# Shaping a minibinder against an ArsR-type protein

The target is a bacterial protein with an ArsR-type helix-turn-helix domain, a fold common among DNA-binding regulators. The site of interest is mostly helical, combining a stretch near the start of the chain, including a short loop, with a helical segment near the end.

Target sequence: MTDTTSDADLATWAKALAHPARLAILRTLGARGECVCGEVVEVVGLAQSTVSQHLKVLREAGLIQGTADGPRSCYCLDADALTAVSAHLGAFFDGLDSCCADDCC

Starting binder, 94 residues: NHDGGDGGDDDDRQTAFDFAIVFIDMSAGKLRRARRAGASEAELRAMRARARRLARRLARRLSRRRREFLDELFYLLHDRDDPAAAIRYLLRYA

Structure prediction before any mutation:
Amino acid sequence: MTDTTSDADLATWAKALAHPARLAILRTLGARGECVCGEVVEVVGLAQSTVSQHLKVLREAGLIQGTADGPRSCYCLDADALTAVSAHLGAFFDGLDSCCADDCC
Amino acid sequence: NHDGGDGGDDDDRQTAFDFAIVFIDMSAGKLRRARRAGASEAELRAMRARARRLARRLARRLSRRRREFLDELFYLLHDRDDPAAAIRYLLRYA
Repeated sequence: MTDTTSDADLATWAKALAHPARLAILRTLGARGECVCGEVVEVVGLAQSTVSQHLKVLREAGLIQGTADGPRSCYCLDADALTAVSAHLGAFFDGLDSCCADDCC
Repeated sequence: NHDGGDGGDDDDRQTAFDFAIVFIDMSAGKLRRARRAGASEAELRAMRARARRLARRLARRLSRRRREFLDELFYLLHDRDDPAAAIRYLLRYA
């Protein structure tokens, strides 16, 4: 059961990670190295409700932790989860990178 | 049933764009780790060239604007190694 890393799981993780807005959110949170509350990520060109929707997607994917407690929401990176998901995606890309024409070393 | 029309093609292209972004970001990190582990300059150049080829293969069916965006993202993360510039660039396309 713990080895639930299938191709469908990888596609789900990639969708959660690959959107430019969500990567920008994650990089912004990572640069702070902490939880952010109430004003979590001012993303240029995005309305706050849109940023909130992306945060929910990231939380539901297990990439951030959130406490929607009362009038203030706090979101924190789940660094262990992000590391694990990146390792699985990395292994997937390494398997795809078996093209022997130019870089079969 | 209209999900077989324009919406379906846009979703497939969005997925390819998303995979390309993730790969470009992850391969830049792999290069940085190899440099810290003492990889030779020739080895690093080979790794970067391979990453660029796979990134361009992932992006083959994308629009010209999206391919140009990915090339600039690749440059910022692989050649400049400037994550602050990459964050600002990603935010402009969000």

All structures here are computed rather than measured, as is every verdict on whether a mutation helps, hurts or preserves binding.

At the start, the binder's first helix lays Phe19, Val22, Phe23 and Met26 around target Phe93, while binder Asp18 rests on target Ala18. The second helix runs past target Asp97, and the fourth reaches target Pro20 and Arg27. Each mutant is built from and compared with the template, the best design so far.

## Around the target's loop

Owing to D18T+L90Y, the complex is predicted to weaken. In the template, binder Asp18 meets target Ala18 and binder Leu90 meets target Pro20. The mutant trades a charge for a branched side chain and adds an aromatic ring, but it cannot be placed reliably on the target, and neither mutation can be singled out.

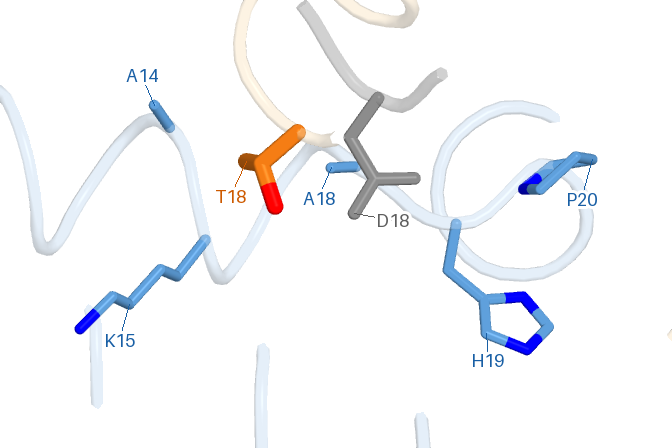
D18T beside target Ala14, Lys15 and Ala18, with the old side chain in gray, the new one in orange and target residues in blue. Each close-up shows one of several predicted models, with close polar atoms joined by dashes; a bond that most other predictions lack is treated as absent in the text.

For the binder in complex with the target, D18E+R53M is expected to reduce affinity. Glutamate lengthens the acidic side chain beside target Ala18, while methionine replaces binder Arg53, which has no consistent contact with the target. No dependable bound structure emerges, so contacts cannot explain the loss.

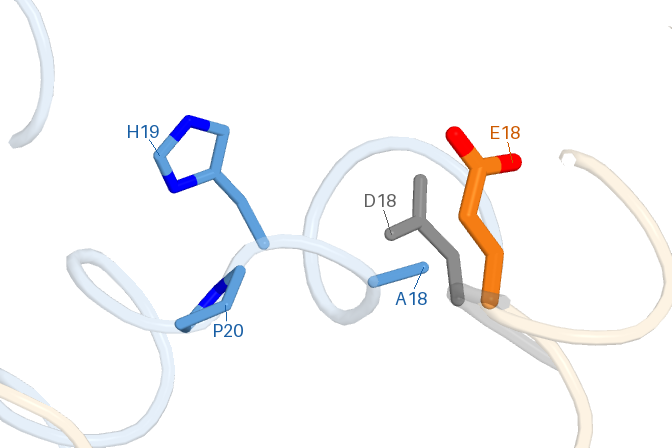
D18E near target Ala18, His19 and Pro20.

The next change is D25L+I87Y, and the predicted hold on the target is far tighter. Binder Asp25 gives up a salt bridge to target Arg27, and the new leucine only grazes target Leu17 and Leu23. At binder position 87, isoleucine leans on that same arginine, whereas tyrosine lies against target Pro20 and Ala24.

This largely nonpolar patch may suit a leucine and an aromatic ring better than the original pair, though their shares of the gain are unknown. The double mutant becomes the template.

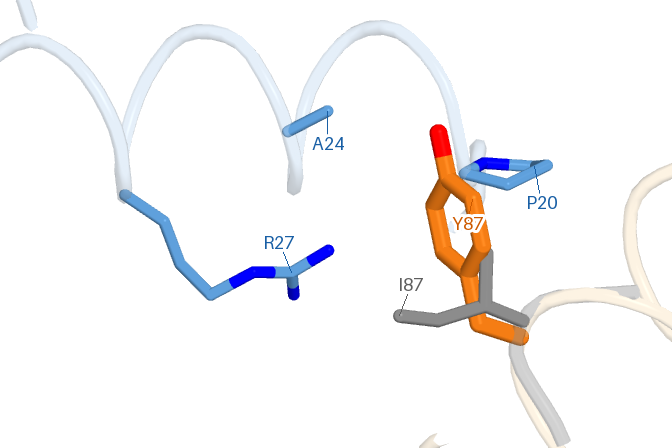
I87Y with target Pro20, Ala24 and Arg27, the old binder superimposed on the new pose.

## The target's tail and the surface near Phe93

Taken alone, R57M is predicted to bind about as tightly as the template. On the binder's second helix, Arg57 touches target Cys105, while methionine touches target Cys100 instead. One contact with the tail seems to be worth about as much as the other, and the template keeps its arginine.

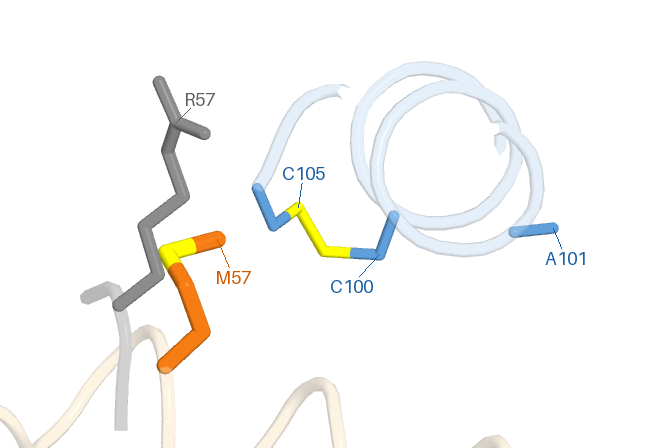
R57M near target Cys100, Ala101 and Cys105.

The computed outcome of I21V+M26L is a less stable complex. Both first-helix positions keep their partners: target Ala18 for position 21, and target Leu89 and Phe93 for position 26. The shorter side chains may fit less snugly, but the contacts themselves show no cause.

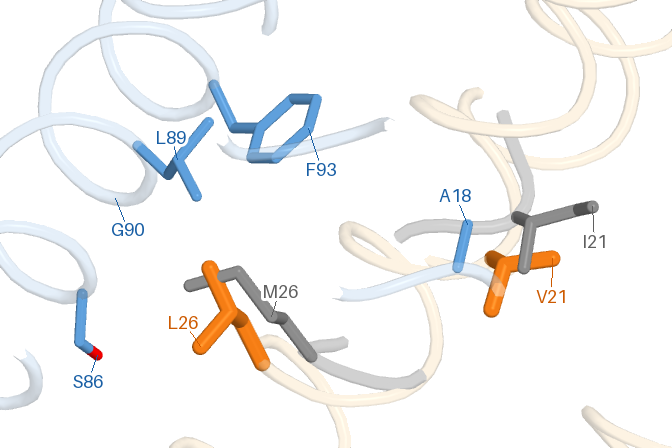
M26L and I21V with target Ala18, Leu89 and Phe93.

Modelling says F23L+R50E greatly weakens the interface. In the template, binder Phe23 sits against target Phe93, and binder Arg50 forms a salt bridge with target Asp97. The mutant has no convincing bound arrangement. Losing the aromatic pairing could matter, as could setting one negative charge opposite another.

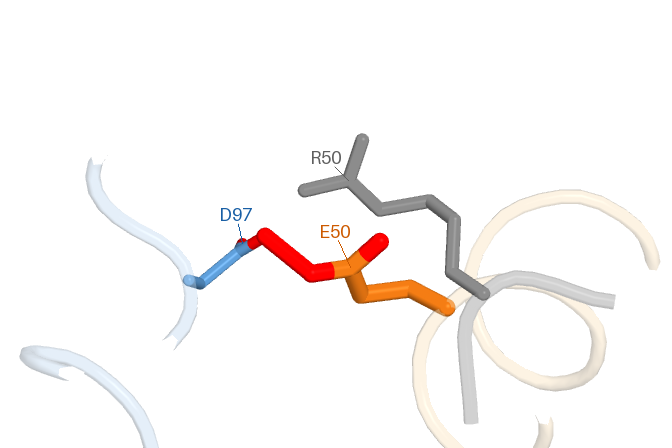
R50E and target Asp97.

## Along the binder's first helix

With F19L, the modelled complex stays about as stable as before. Binder Phe19 spans target Leu10, Ala11, Ala14, Phe92 and Phe93. Leucine lets go of Leu10 and Ala11 but keeps the rest, which suggests that hydrophobic contact with the remaining group is what counts. The template retains Phe19.

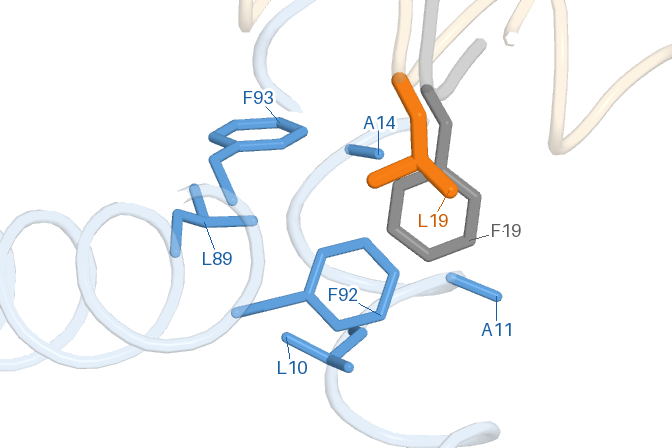
F19L among target Leu10, Ala11, Ala14, Phe92 and Phe93.

For the bound minibinder, D18A+F19L is a change predicted to lower affinity. Binder Leu19 makes the same contacts as in the previous mutant. At binder position 18, aspartate touches target Ala14, Lys15 and Ala18, and alanine no longer reaches the last of these. Since F19L alone is neutral, D18A is the likely cause, at least in this pairing. It removes both some bulk and a polar group near the target's lysine.

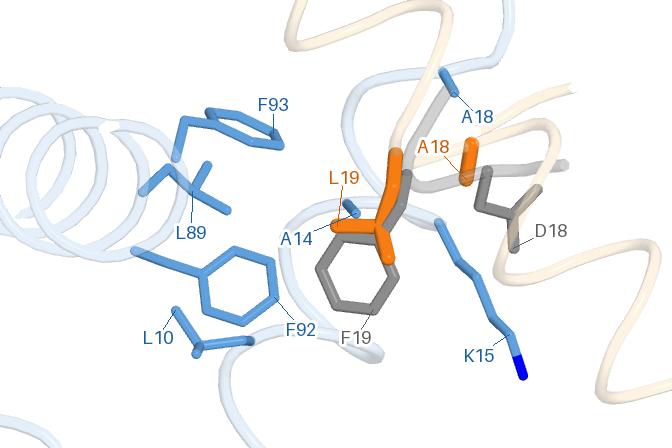
F19L and D18A with target Ala14, Lys15, Ala18, Phe92 and Phe93.

When the change is D18Y+M26V, the computed hold is far looser. A large ring replaces the binder's aspartate beside target Lys15, and a short valine replaces the methionine that reaches target Leu89 and Phe93. There is no trustworthy pose to inspect, and this pair alone cannot separate the effects.

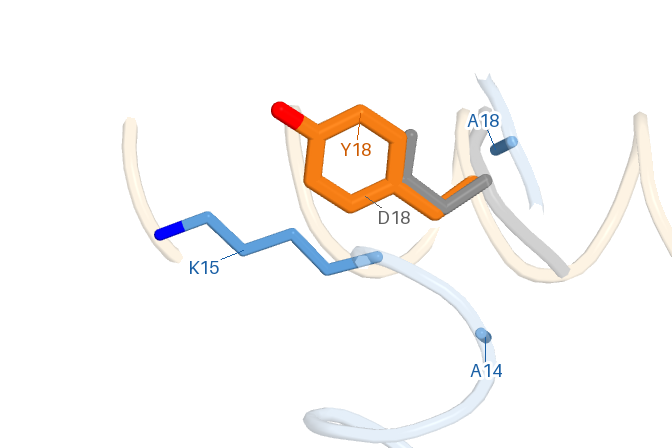
D18Y beside target Ala14, Lys15 and Ala18.

By itself, D18E may well bind as tightly as the template, according to the prediction. Glutamate loses target Ala14 but stays against target Lys15 and Ala18 and preserves the charge. It is not carried forward. Its neutrality casts suspicion on R53M in the earlier D18E+R53M mutant, although the template has changed since.

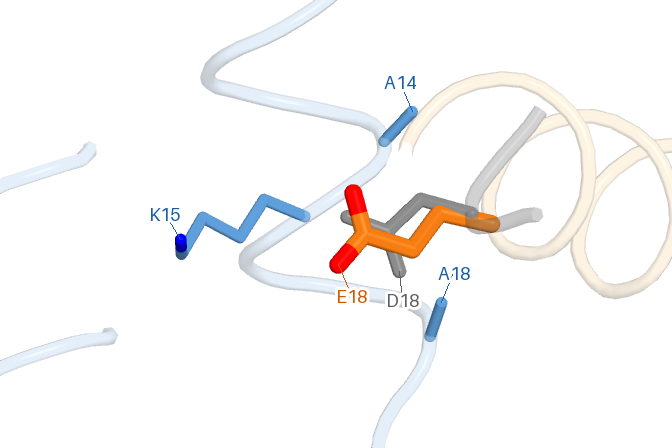
D18E with target Ala14, Lys15 and Ala18.

The expected result of M26F is a destabilized complex. Binder Met26 lies against target Leu89 and Phe93. Phenylalanine keeps Phe93 but exchanges Leu89 for target Ser86 and Gly90. A rigid ring may follow this helical surface less well than a flexible chain, even though both are hydrophobic.

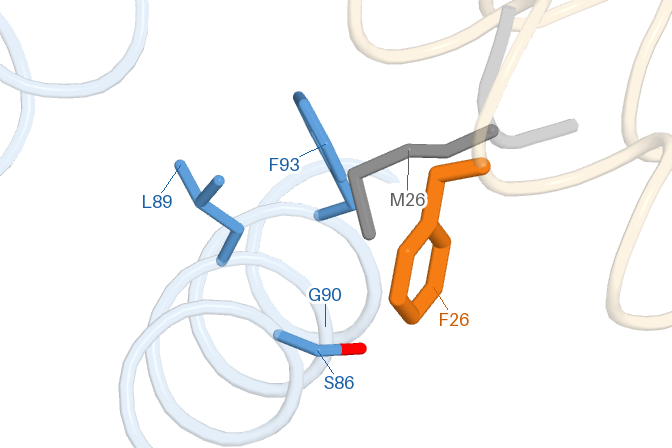
M26F with target Ser86, Leu89, Gly90 and Phe93.

The model has D18V weakening the interface sharply. Where aspartate sits against target Ala14, Lys15 and Ala18, valine leaves the binder with no reliable placement. Valine has no polar group to offer the lysine, and it branches right beside the backbone, a shape that helices tend to disfavor. Either feature could contribute.

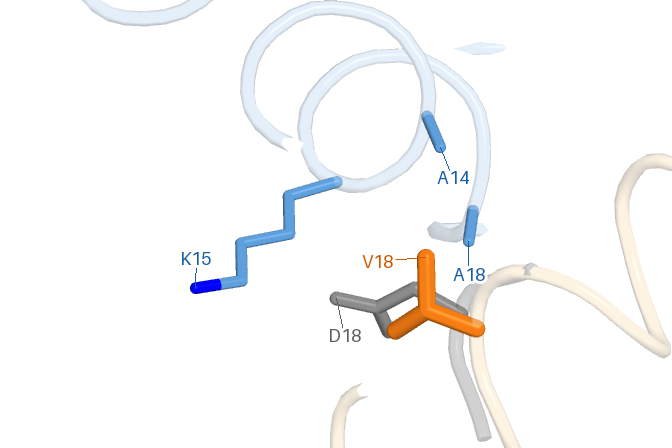
D18V near target Ala14, Lys15 and Ala18.

Owing to M26V, the predicted complex becomes much weaker. No clear binding mode remains, plausibly because valine is too short to reach target Leu89 and Phe93 as methionine does. This mutation could account for the D18Y+M26V result on its own, so the effect of tyrosine at binder position 18 stays unresolved.

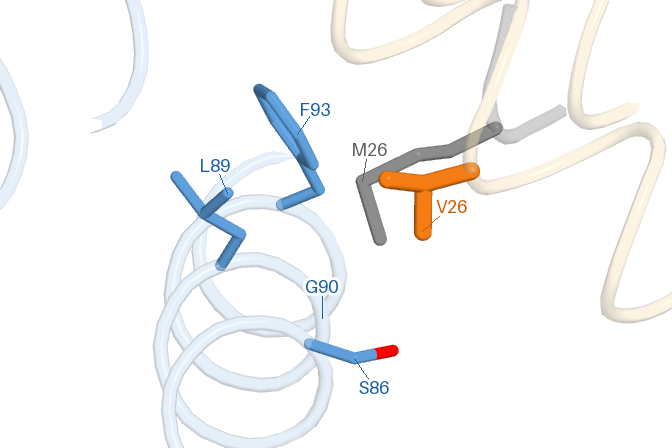
M26V near target Ser86, Leu89, Gly90 and Phe93.

## Where the first and fourth helices meet the target

In the complex, L90W is predicted to be a strongly affinity-enhancing change. Leu90, on the binder's fourth helix, touches only target Pro20. Tryptophan keeps that contact and extends across target Ala18, His19 and Leu23. Its broad, flat ring probably covers loop surface that leucine leaves exposed, and aromatic rings often pair well with proline. This mutant becomes the template.

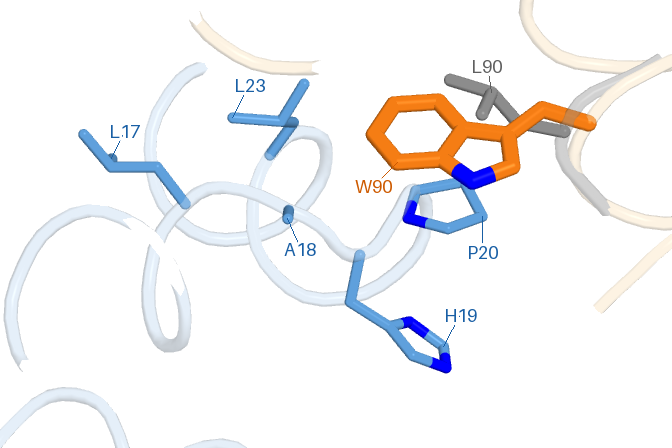
L90W with target Ala18, His19, Pro20 and Leu23.

Make the change V22Y, and the modelled grip is far looser. Binder Val22 nestles among target Ala14, Leu17 and Phe93 in the middle of the interface. The tyrosine mutant finds no credible fit, which suggests that the space is too tight for a large ring with a polar tip.

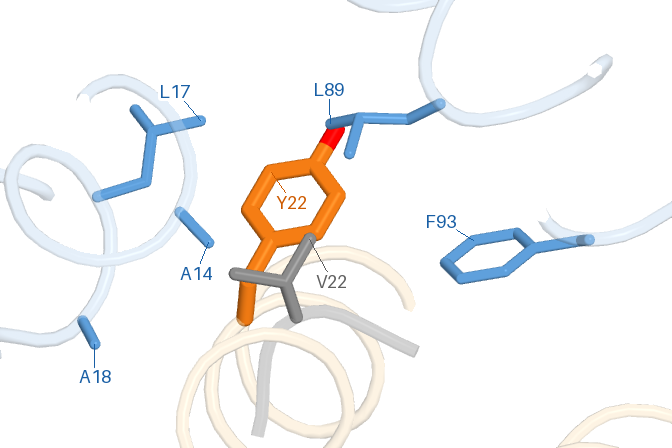
V22Y among target Ala14, Leu17 and Phe93.

Taken as a pair, I21F+F23W is expected to bind far less tightly than the template. Binder Phe21 keeps isoleucine's contact with target Ala18 and adds target Leu23, while binder Trp23 still meets target Phe93. Elsewhere, however, binder Trp90 loses target Ala18 and Leu23, and binder Thr15 loses target Ala11.

The new phenylalanine may be competing with Trp90 for the same surface, although F23W could also be responsible. A larger side chain can gain a contact at its neighbors' expense.

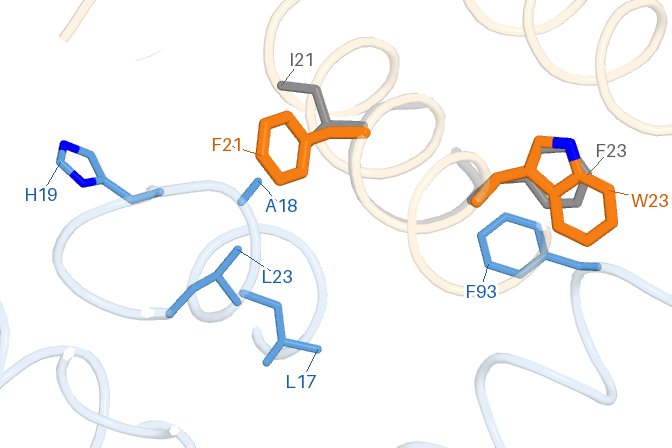
I21F and F23W with target Ala18, Leu23 and Phe93.

The computed outcome of D18N is an essentially unchanged complex. Like aspartate, asparagine touches target Ala14, Lys15 and Ala18, and elsewhere binder Arg50 picks up a contact with target Asp97. Shape and polarity therefore seem to matter more than negative charge at binder position 18. The template keeps aspartate.

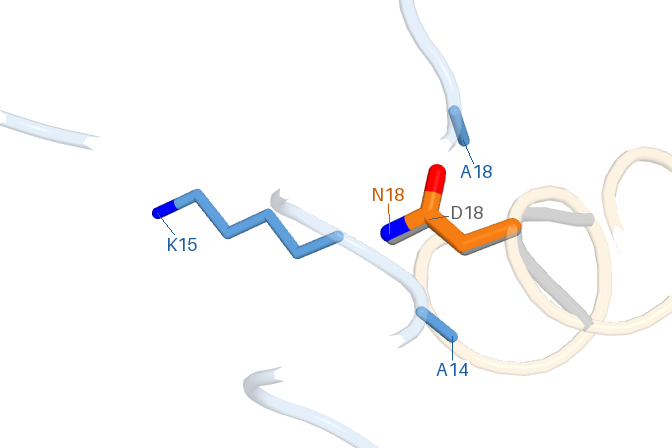
D18N beside target Ala14, Lys15 and Ala18.

According to the model, F23P+M26I severely weakens the interface. In the template, both binder residues touch target Phe93, and Met26 also reaches target Ser86 and Leu89. The mutant cannot be positioned with any certainty. Proline lacks the backbone hydrogen-bond donor that a helix relies on, and isoleucine branches as valine does, so either could be at fault.

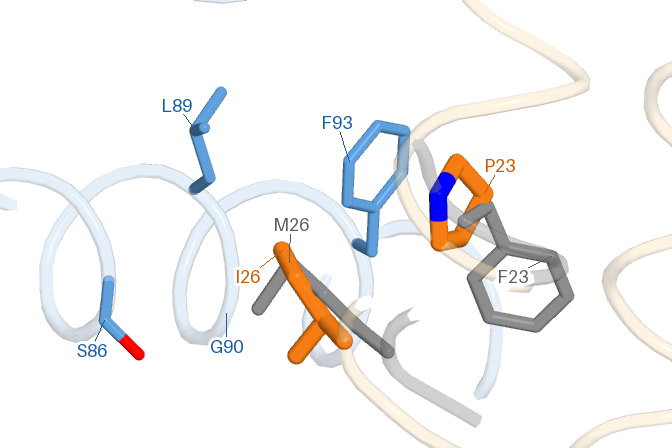
M26I and F23P near target Ser86, Leu89 and Phe93.

With W90T, the complex is predicted to weaken greatly. Threonine retains target Pro20 but gives up tryptophan's contacts with target Ala18, His19 and Leu23. Binder Thr15 also loses target Ala11, and a contact gained between binder Tyr87 and target Ala24 does not compensate. This again points to the value of covering the loop broadly.

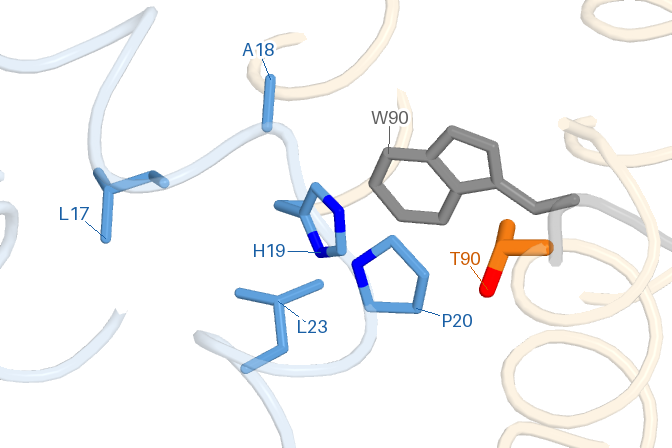
W90T with target Ala18, His19, Pro20 and Leu23.

## The whole interface

The best design overall carries D25L+I87Y+L90W. It has a confidently modelled interface and is predicted to bind far better than the starting binder.

Final sequence: NHDGGDGGDDDDRQTAFDFAIVFILMSAGKLRRARRAGASEAELRAMRARARRLARRLARRLSRRRREFLDELFYLLHDRDDPAAAYRYWLRYA

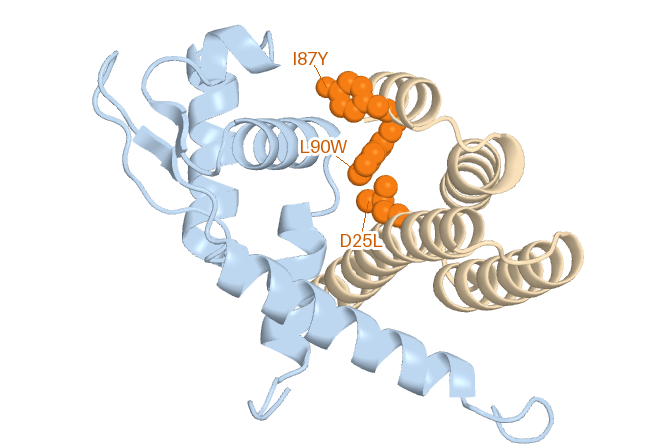
The final complex, with the target in pale blue, the binder in pale orange and the side chains changed by D25L+I87Y+L90W as orange spheres.

The predictions favor a binder that combines a closely fitted hydrophobic helix against target Phe93 with broad coverage around target Pro20. For the latter, tryptophan at binder position 90 does much better than leucine or threonine. Binder Leu25 and Tyr87 are favored as a pair, even at the cost of a salt bridge. In the final structure Leu25 rests on target Leu23, while Tyr87 has no steady target contact, leaving its own role uncertain.

On the binder's first helix, the predictions favor a compact valine at 22 and a long, flexible methionine at 26. Position 19 accepts phenylalanine or leucine, and position 18 suits a polar aspartate, asparagine or glutamate. Binder Ile21, Phe23 and Arg50 are sensible to keep, though the evidence for them comes only from double mutants. Position 57 tolerates either arginine or methionine.

The binder changes to avoid, on these predictions, are valine at 18 or 26, probably alanine at 18, a bulky ring at 22 or 26, joint enlargement of 21 and 23, and a small side chain at 90.